# Side-chain chemistry at a minibinder interface with ParB

A binder for this site must cover a largely hydrophobic helical surface together with neighboring strands that carry charged and polar side chains. The chemical problem is to bury the first while leaving the polar groups of the second with partners or access to water. The target is the chromosome partitioning protein ParB from Phycisphaerae bacterium, possibly a single domain of it. All structures and binding effects described here are computed predictions, not experimental findings.

Target sequence: MAIARKFGELVYKWHVPGLLAAAEGLPVRETSTARFNLDVDAWFGEACSPTIANVVGHMRRIQAADLQCPILLSAEGHVFDGLHRLARCRLEGIETIAYQQFQTNPEPFEIISFEDFRKAKPLIAATLAWMEEHLL

Starting binder, 71 residues: MSKKRKKFLRKMFKELKKFYKRYVKKGGPPYSKKFIEDLKKEMPELMKELEKEFPDSAIEIIFLLLELIEQ

Structure prediction before any mutation:
């Protein structure tokens, strides 16, 4: 699983399990949940439609989120991992959350232009769908 | 997706699975730049075609294939 962030006209890509491994040993701190903007598009898009079943699946992950597990922030304060934990905090009115934050972001596995990223997304989504149907 | 791309992905999956099994058996870490570098050395022509078919996504496609292999 990959996460992408835009910096100017470039898109940086990281492998999430690699980010979690790189975060081992970072200090755990607490911060206000109010600092995070959850009015964003996440989890759904061309590869995953917001069907009733898919929405229920995310709701179960939100309700089951382990708030003792720190969320992971980029050096800039963006959420690398922990959106379900943050959603649980919003749902339950929890005002503080544990976090780890990189001082310097790990090296991305890929950096491409925003234009190339946009062109590649439909192909990656179609390729993943085909691979899941035909290679398992 | 084109018929050519599907055929290529089947070939890539087969060869990547063989390489992955040997690599992990020797204690090599997948999902790393080292893995990608060693893969390019092992199958340079397949990697060249992968970069041609997926010019801005080759490494992401490899990691997706690895995730399927691990299932």
């Amino acid at each position: 699983m990959a996460i992408a962030r835009k910096f100017g006209e470039l898109v940086y890509k990281w492998h999430v399990p690699g980010l979690l491994a790189a975060a081992e040993g970072l200090p755990v701190r607490e911060t206000s949940t109010a600092r995070f903007n959850l009015d964003v598009d996440a989890w759904f898009g061309e590869a995953c439609s917001p069907t009733i079943a898919n929405v229920v699946g995310h709701m179960r992950r939100i309700q089951a989120a382990d708030l003792q597990c720190p969320i992971l922030l980029s050096a800039e304060g963006h959420v690398f991992d922990g959106l379900h934990r943050l959603a649980r905090c919003r749902l339950e009115g929890i005002e503080t959350i544990a976090y780890q934050q990189f001082q310097t972001n790990p090296e991305p596995f890929e950096i491409i232009s925003f234009e190339d990223f946009r062109k590649a997304k439909p192909l990656i989504a179609a390729t993943l769908a085909w691979m899941e149907e035909h290679l398992l | 997706m084109s018929k050519k791309r599907k055929k290529f992905l089947r070939k890539m999956f087969k060869e990547l699975k063989k390489f992955y099994k040997r690599y992990v058996k020797k204690g090599g870490p997948p999902y790393s730049k080292k893995f990608i570098e060693d893969l390019k050395k092992e199958m340079p022509e397949l990697m060249k075609e992968l970069e041609k078919e997926f010019p801005d996504s080759a490494i992401e496609i490899i990691f997706l294939l690895l995730e399927l292999i691990e299932q």

Each trial mutates the baseline, the best binder found up to that point.

## The loop before helix 4

The first trial makes Phe54Tyr, at a binder loop residue that rests on target Leu123 and Thr127. Relative to the starting design, the mutation is predicted to improve binding, and the variant becomes the baseline. Tyr54 keeps both contacts and adds a hydrogen bond to Thr127, so the hydroxyl probably supplies a polar partner at no cost in packing.

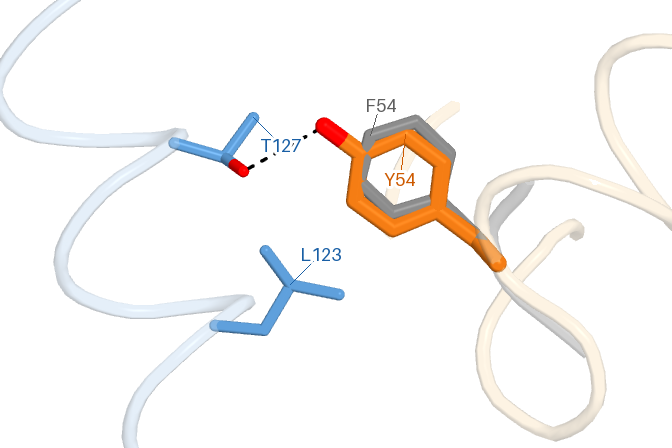
Phe54Tyr beside target Leu123 and Thr127, with the old side chain in gray, the new one in orange and target residues in blue. Here and below, any dashes link polar atoms that lie close in one sampled model; a bond that most other predictions lack is treated as absent in the text.

The second trial combines Asp56Tyr, where the loop aspartate lies close to the like charge of target Asp116, with Phe63Tyr, where a helix 4 ring meets target His15 and Phe109. The predicted effect is favorable, and both are kept. Tyr56 lies against Asp116, while Tyr63 retains the old ring's partners. Relief of charge repulsion is a plausible cause, although neither mutation is tested alone.

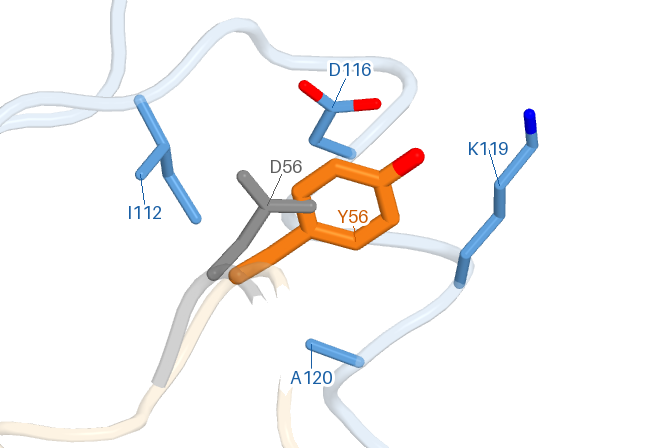
Asp56Tyr with target Ile112, Asp116, Lys119 and Ala120.

## Around target Trp130 and His15

Trial 3 introduces Lys6Gln and Phe13Tyr in helix 1 and Leu64Asn in helix 4, where the old residues touch target Trp130, Leu135 and Leu128, respectively. Computationally, this binder performs comparably to the baseline, which stays unchanged. Each replacement keeps its partner, suggesting that these positions tolerate the new polar groups.

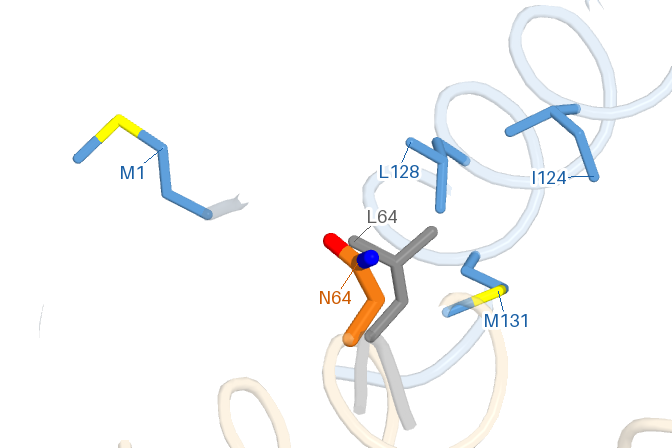
Leu64Asn with target Met1, Ile124, Leu128 and Met131.

Trial 4 repeats Lys6Gln and Leu64Asn, now with Tyr31His, at a loop residue lying against target His15. Predicted binding improves, and all three enter the baseline. His31 hydrogen-bonds to His15 and also reaches target Pro17, while binder Glu67 exchanges its hydrogen bond to His15 for simple packing. Comparison with trial 3 points to the compact, polar imidazole as the cause, though the absence of Phe13Tyr could also contribute.

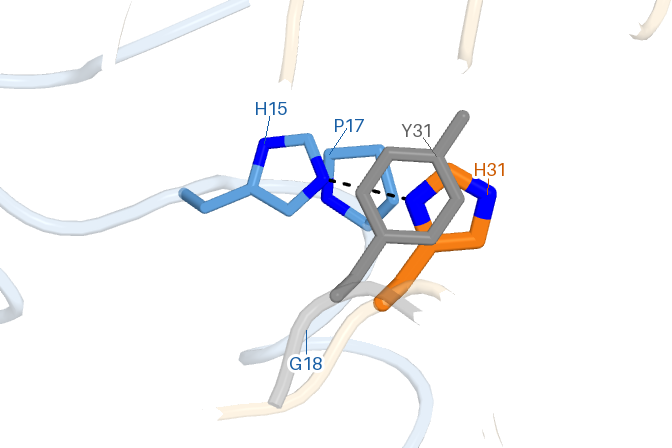
Tyr31His with target His15, Pro17 and Gly18, the old binder superimposed on the new pose.

Trial 5 makes Arg10Lys, Leu65Glu and Gln71Leu, replacing residues that contact target Trp130, Met131 and Leu136, respectively. The predicted effect is strongly unfavorable, and the set is discarded. The variant cannot be placed reliably on the target, so its contacts are unknown. A carboxylate against the nonpolar Met131 is a likely liability, but the other mutations cannot be excluded.

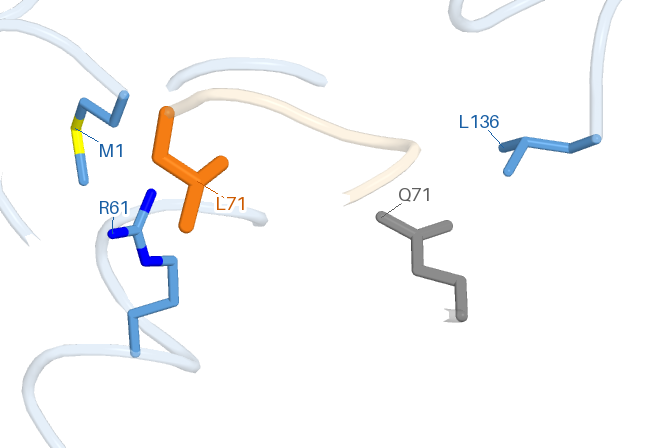
Gln71Leu with target Met1, Arg61 and Leu136, the variant superimposed on the earlier design's pose.

In trial 6, Gln6Leu and Leu9Val alter two contacts with target Trp130, and His31Val replaces the hydrogen-bond partner of target His15. In the calculation, this binder compares very unfavorably with the baseline and is dropped. Leu6 and Val9 still meet Trp130, but Val31 only grazes His15. The binder shifts, losing contacts made by its Met1, Arg5 and Lys33. The short valines may hold it in place less well.

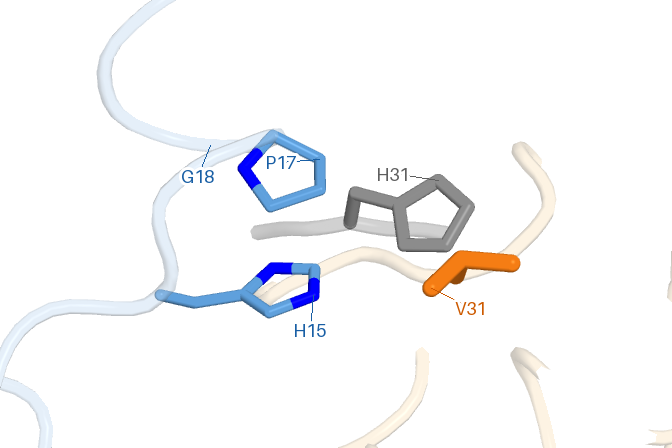
His31Val with target His15, Pro17 and Gly18.

## Near target Glu107 and Glu110

Trial 7 tests Lys33Val alone, at a helix 2 lysine that forms a salt bridge with target Glu107. The mutation does essentially nothing to predicted binding, and Lys33 stays. Val33 scarcely reaches the glutamate, so the ion pair appears dispensable, perhaps because water solvates the separated charges about as well.

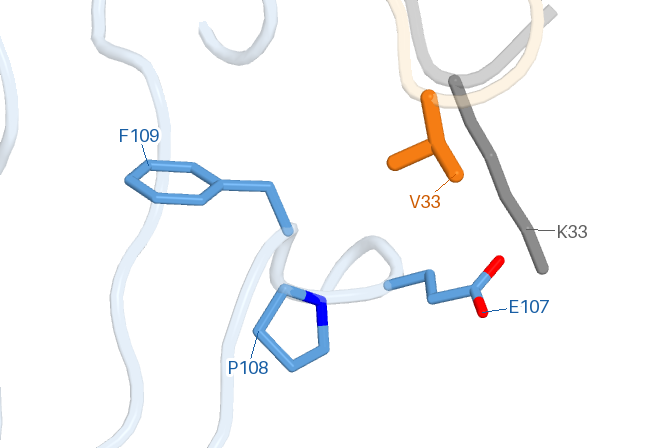
Lys33Val with target Glu107, Pro108 and Phe109.

Trial 8 pairs Phe8Leu, at a helix 1 position without lasting target contact, with Ser57Gly, at a loop residue touching target Ile124. The computed effect is favorable, and both are carried forward. Gly57 forms a backbone hydrogen bond to target Glu110, and binder Leu9 gains contact with target Met131. Glycine may let the loop adopt a better conformation, while Leu8, still without a steady partner on the target, could act by adjusting helix 1.

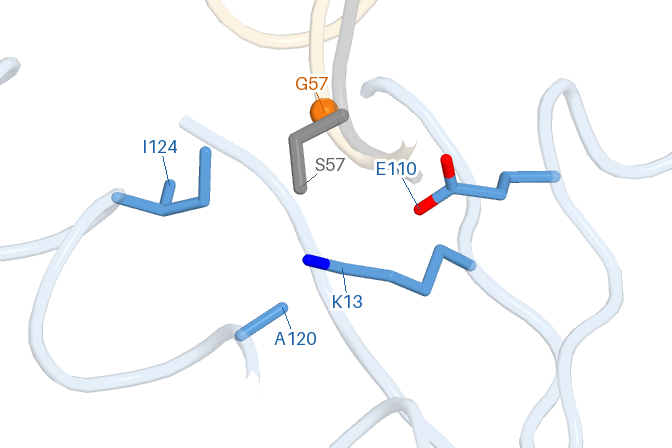
Ser57Gly with target Lys13, Glu110, Ala120 and Ile124.

## The faces of helices 1 and 4

Trial 9 combines Arg5Trp, Gln6Phe and Tyr63Gln. The old residues meet, in order, target Leu123, Trp130, and the pair His15 and Phe109. Computationally, the variant binds far less favorably than the baseline and is not retained. Phe6 and Gln63 keep their partners, but Trp5 moves to target Thr127, and binder Met1 and Leu9 lose Trp130 and Met131, respectively. Added bulk may displace helix 1, and glutamine lacks the broad face of a ring.

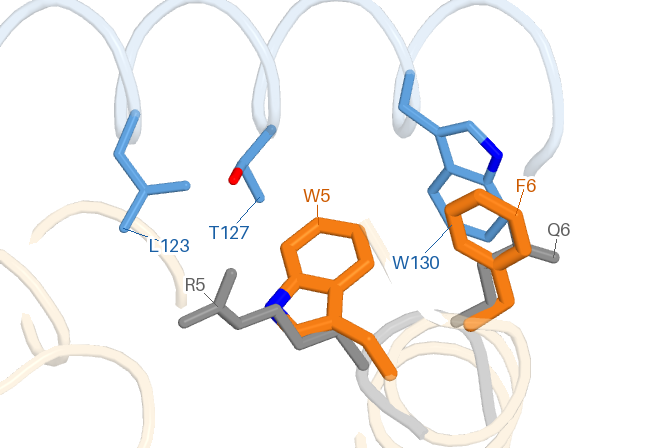
Arg5Trp and Gln6Phe with target Leu123, Thr127 and Trp130.

Trial 10 makes Asn64Ala, beside target Leu128, and Glu67Met, where the glutamate touches target His15 and hydrogen-bonds to the backbone of target Met1. Predicted binding is essentially unchanged, and the baseline stands. Ala64 only brushes Leu128 and Met131, while Met67 gives up the hydrogen bond and lies against His15 and Pro17. New packing may offset the losses.

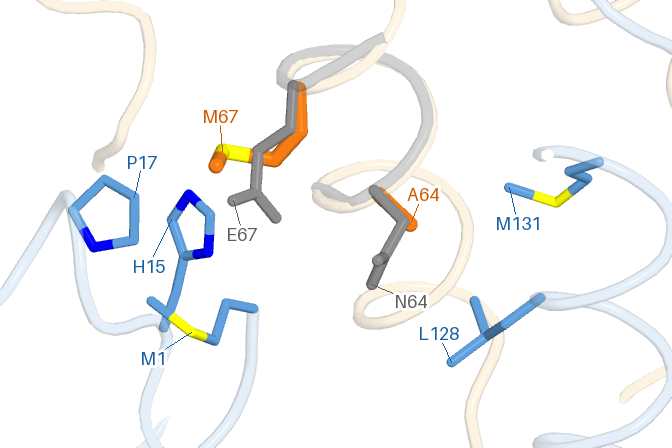
Glu67Met and Asn64Ala with target Met1, His15, Pro17, Leu128 and Met131.

Trial 11 makes the single mutation Gln6Trp, again opposite target Trp130. The predicted effect is neutral, so Gln6 remains. Trp6 keeps the contact, and binder Arg10 also reaches target Leu135. A large ring is apparently tolerated here, which makes Phe6 a less likely explanation for trial 9.

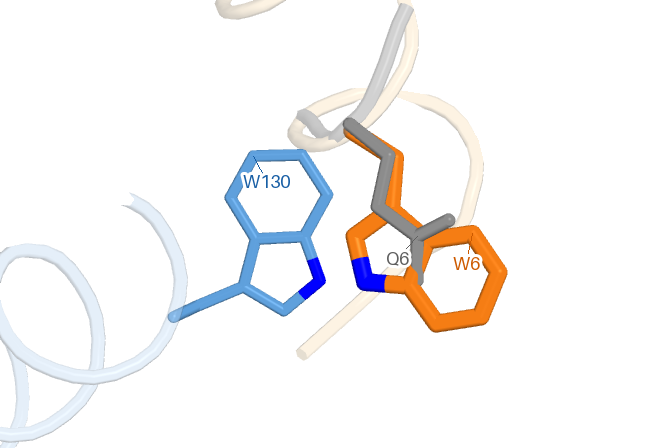
Gln6Trp with target Trp130.

Trial 12 couples Lys33His, at the salt bridge to target Glu107, with Glu60Trp. Binder Glu60 touches target Ala2 and Phe109 and pairs with target Lys13, despite the nearby like charge of Glu110. The variant is computed to bind less favorably than the baseline and is set aside. His33 hydrogen-bonds to the Glu107 backbone and touches Phe109, while Trp60 spreads onto target Ile124 and Leu128. Both salt bridges disappear. Since trial 7 tolerates losing the one to Glu107, leaving Lys13 unpaired is the more likely cost.

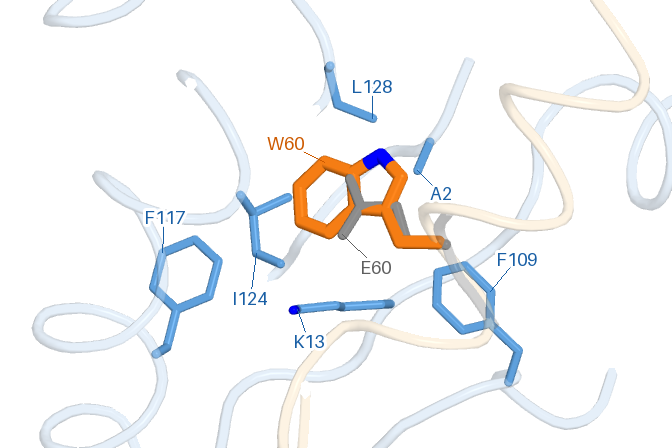
Glu60Trp with target Ala2, Lys13, Phe109, Phe117, Ile124 and Leu128.

Trial 13 introduces Tyr54Phe, Glu60Gly and Tyr63His, at the residues that hydrogen-bond to target Thr127, pair with target Lys13 and cover target His15 and Phe109, respectively. Predicted binding falls sharply, and none is kept. No dependable pose emerges, so the explanation is tentative: the set reverses the gain of trial 1, removes a counter-charge, shrinks a ring and puts flexible glycine into a helix.

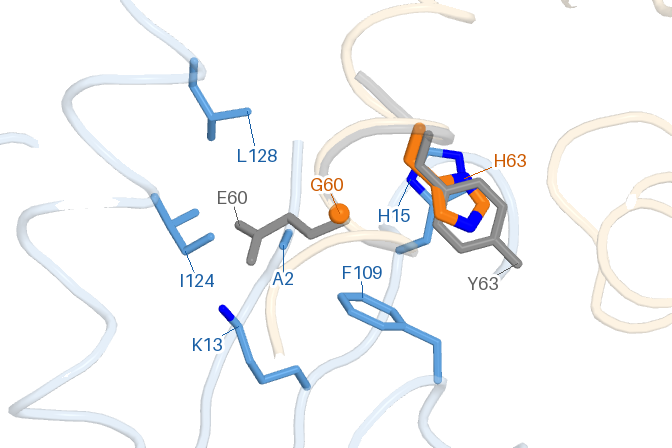
Glu60Gly and Tyr63His with target Ala2, Lys13, His15, Phe109, Ile124 and Leu128, the variant superimposed on the earlier design's pose.

## Helix 4 and the residues leading into it

Trial 14 makes Glu53Leu, at a helix 3 residue in marginal contact with target Leu123, and Tyr56Val. In the current baseline, Tyr56 covers target Ile112, Asp116 and Ala120 and hydrogen-bonds to Asp116. The predicted effect is neutral, and the baseline is retained. Leu53 remains marginal, and Val56 keeps only Ala120. As in trial 2, avoiding a negative charge here may matter more than having a ring.

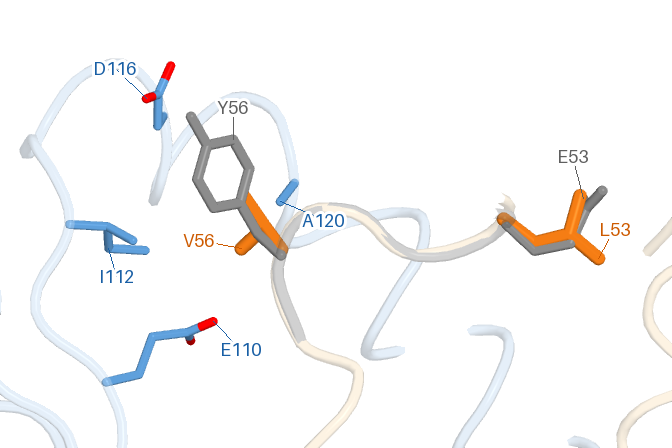
Tyr56Val and Glu53Leu with target Glu110, Ile112, Asp116 and Ala120.

Trial 15 joins Glu53Gln, at the same marginal position, to Leu68Glu, where the helix 4 leucine sits among target Met131, Glu132, Leu135 and Leu136. Computationally, this binder fares far worse than the baseline and is rejected. Its placement is uncertain. Because position 53 appears tolerant, the probable cause is Glu68, which would put a charge among nonpolar side chains and beside another glutamate.

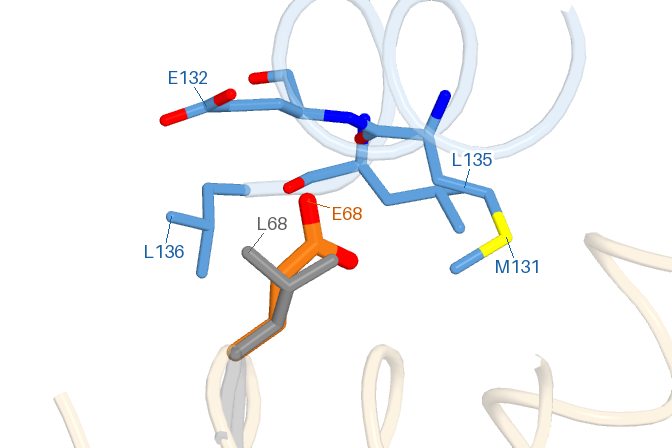
Leu68Glu with target Met131, Glu132, Leu135 and Leu136, the variant superimposed on the earlier design's pose.

Trial 16 combines Gln6Pro, opposite target Trp130, with Tyr63Met, at the ring against target His15 and Phe109. The pair greatly reduces predicted binding and is not adopted. Pro6 still touches Trp130, whereas Met63 keeps His15 but loses Phe109. Either the lost aromatic packing or proline's distortion of helix 1 could be responsible.

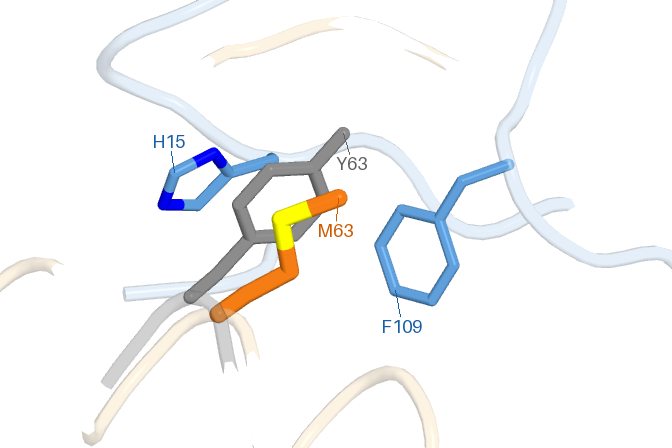
Tyr63Met with target His15 and Phe109.

## The interface as a whole

The best design is the baseline from trial 8, carrying Lys6Gln, Phe8Leu, Tyr31His, Phe54Tyr, Asp56Tyr, Ser57Gly, Phe63Tyr and Leu64Asn. It is predicted to bind far better than the starting design, and its interface is modelled with confidence.

Final binder: MSKKRQKLLRKMFKELKKFYKRYVKKGGPPHSKKFIEDLKKEMPELMKELEKEYPYGAIEIIYNLLELIEQ

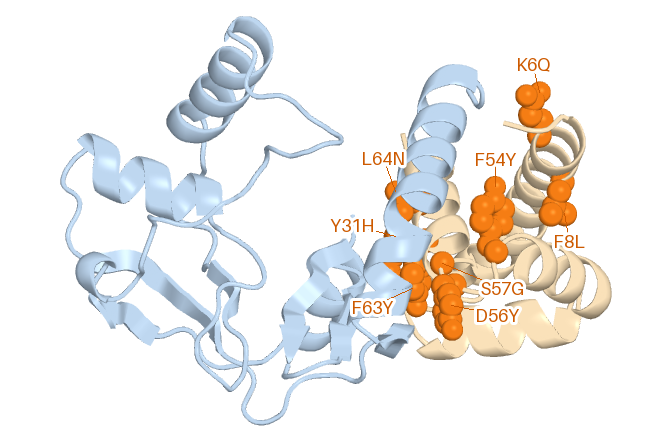
The final complex, with the target in pale blue, the binder in pale orange and side chains that differ from the start as orange spheres.

The predictions favor nonpolar cover for the target's helical surface, with binder Leu9, Phe13, Ile61, Leu65 and Leu68 along the stretch from target Thr127 to Leu136. They also favor well-placed polar partners, most clearly binder Tyr54 for target Thr127. Evidence from combined mutations supports His31 against target His15, Glu60 against target Lys13, Gly57 near target Glu110, an uncharged residue 56 beside target Asp116, and a tyrosine at 63 against target His15 and Phe109.

Binder positions 6, 33, 53, 64 and 67 appear more permissive, and extra contact area alone does not ensure a predicted gain. The changes to avoid, each inferred from variants with several mutations, are acidic residues at 65 or 68, loss of the carboxylate at 60, smaller side chains at 9, 31 or 63, tryptophan at 5, and proline within helix 1.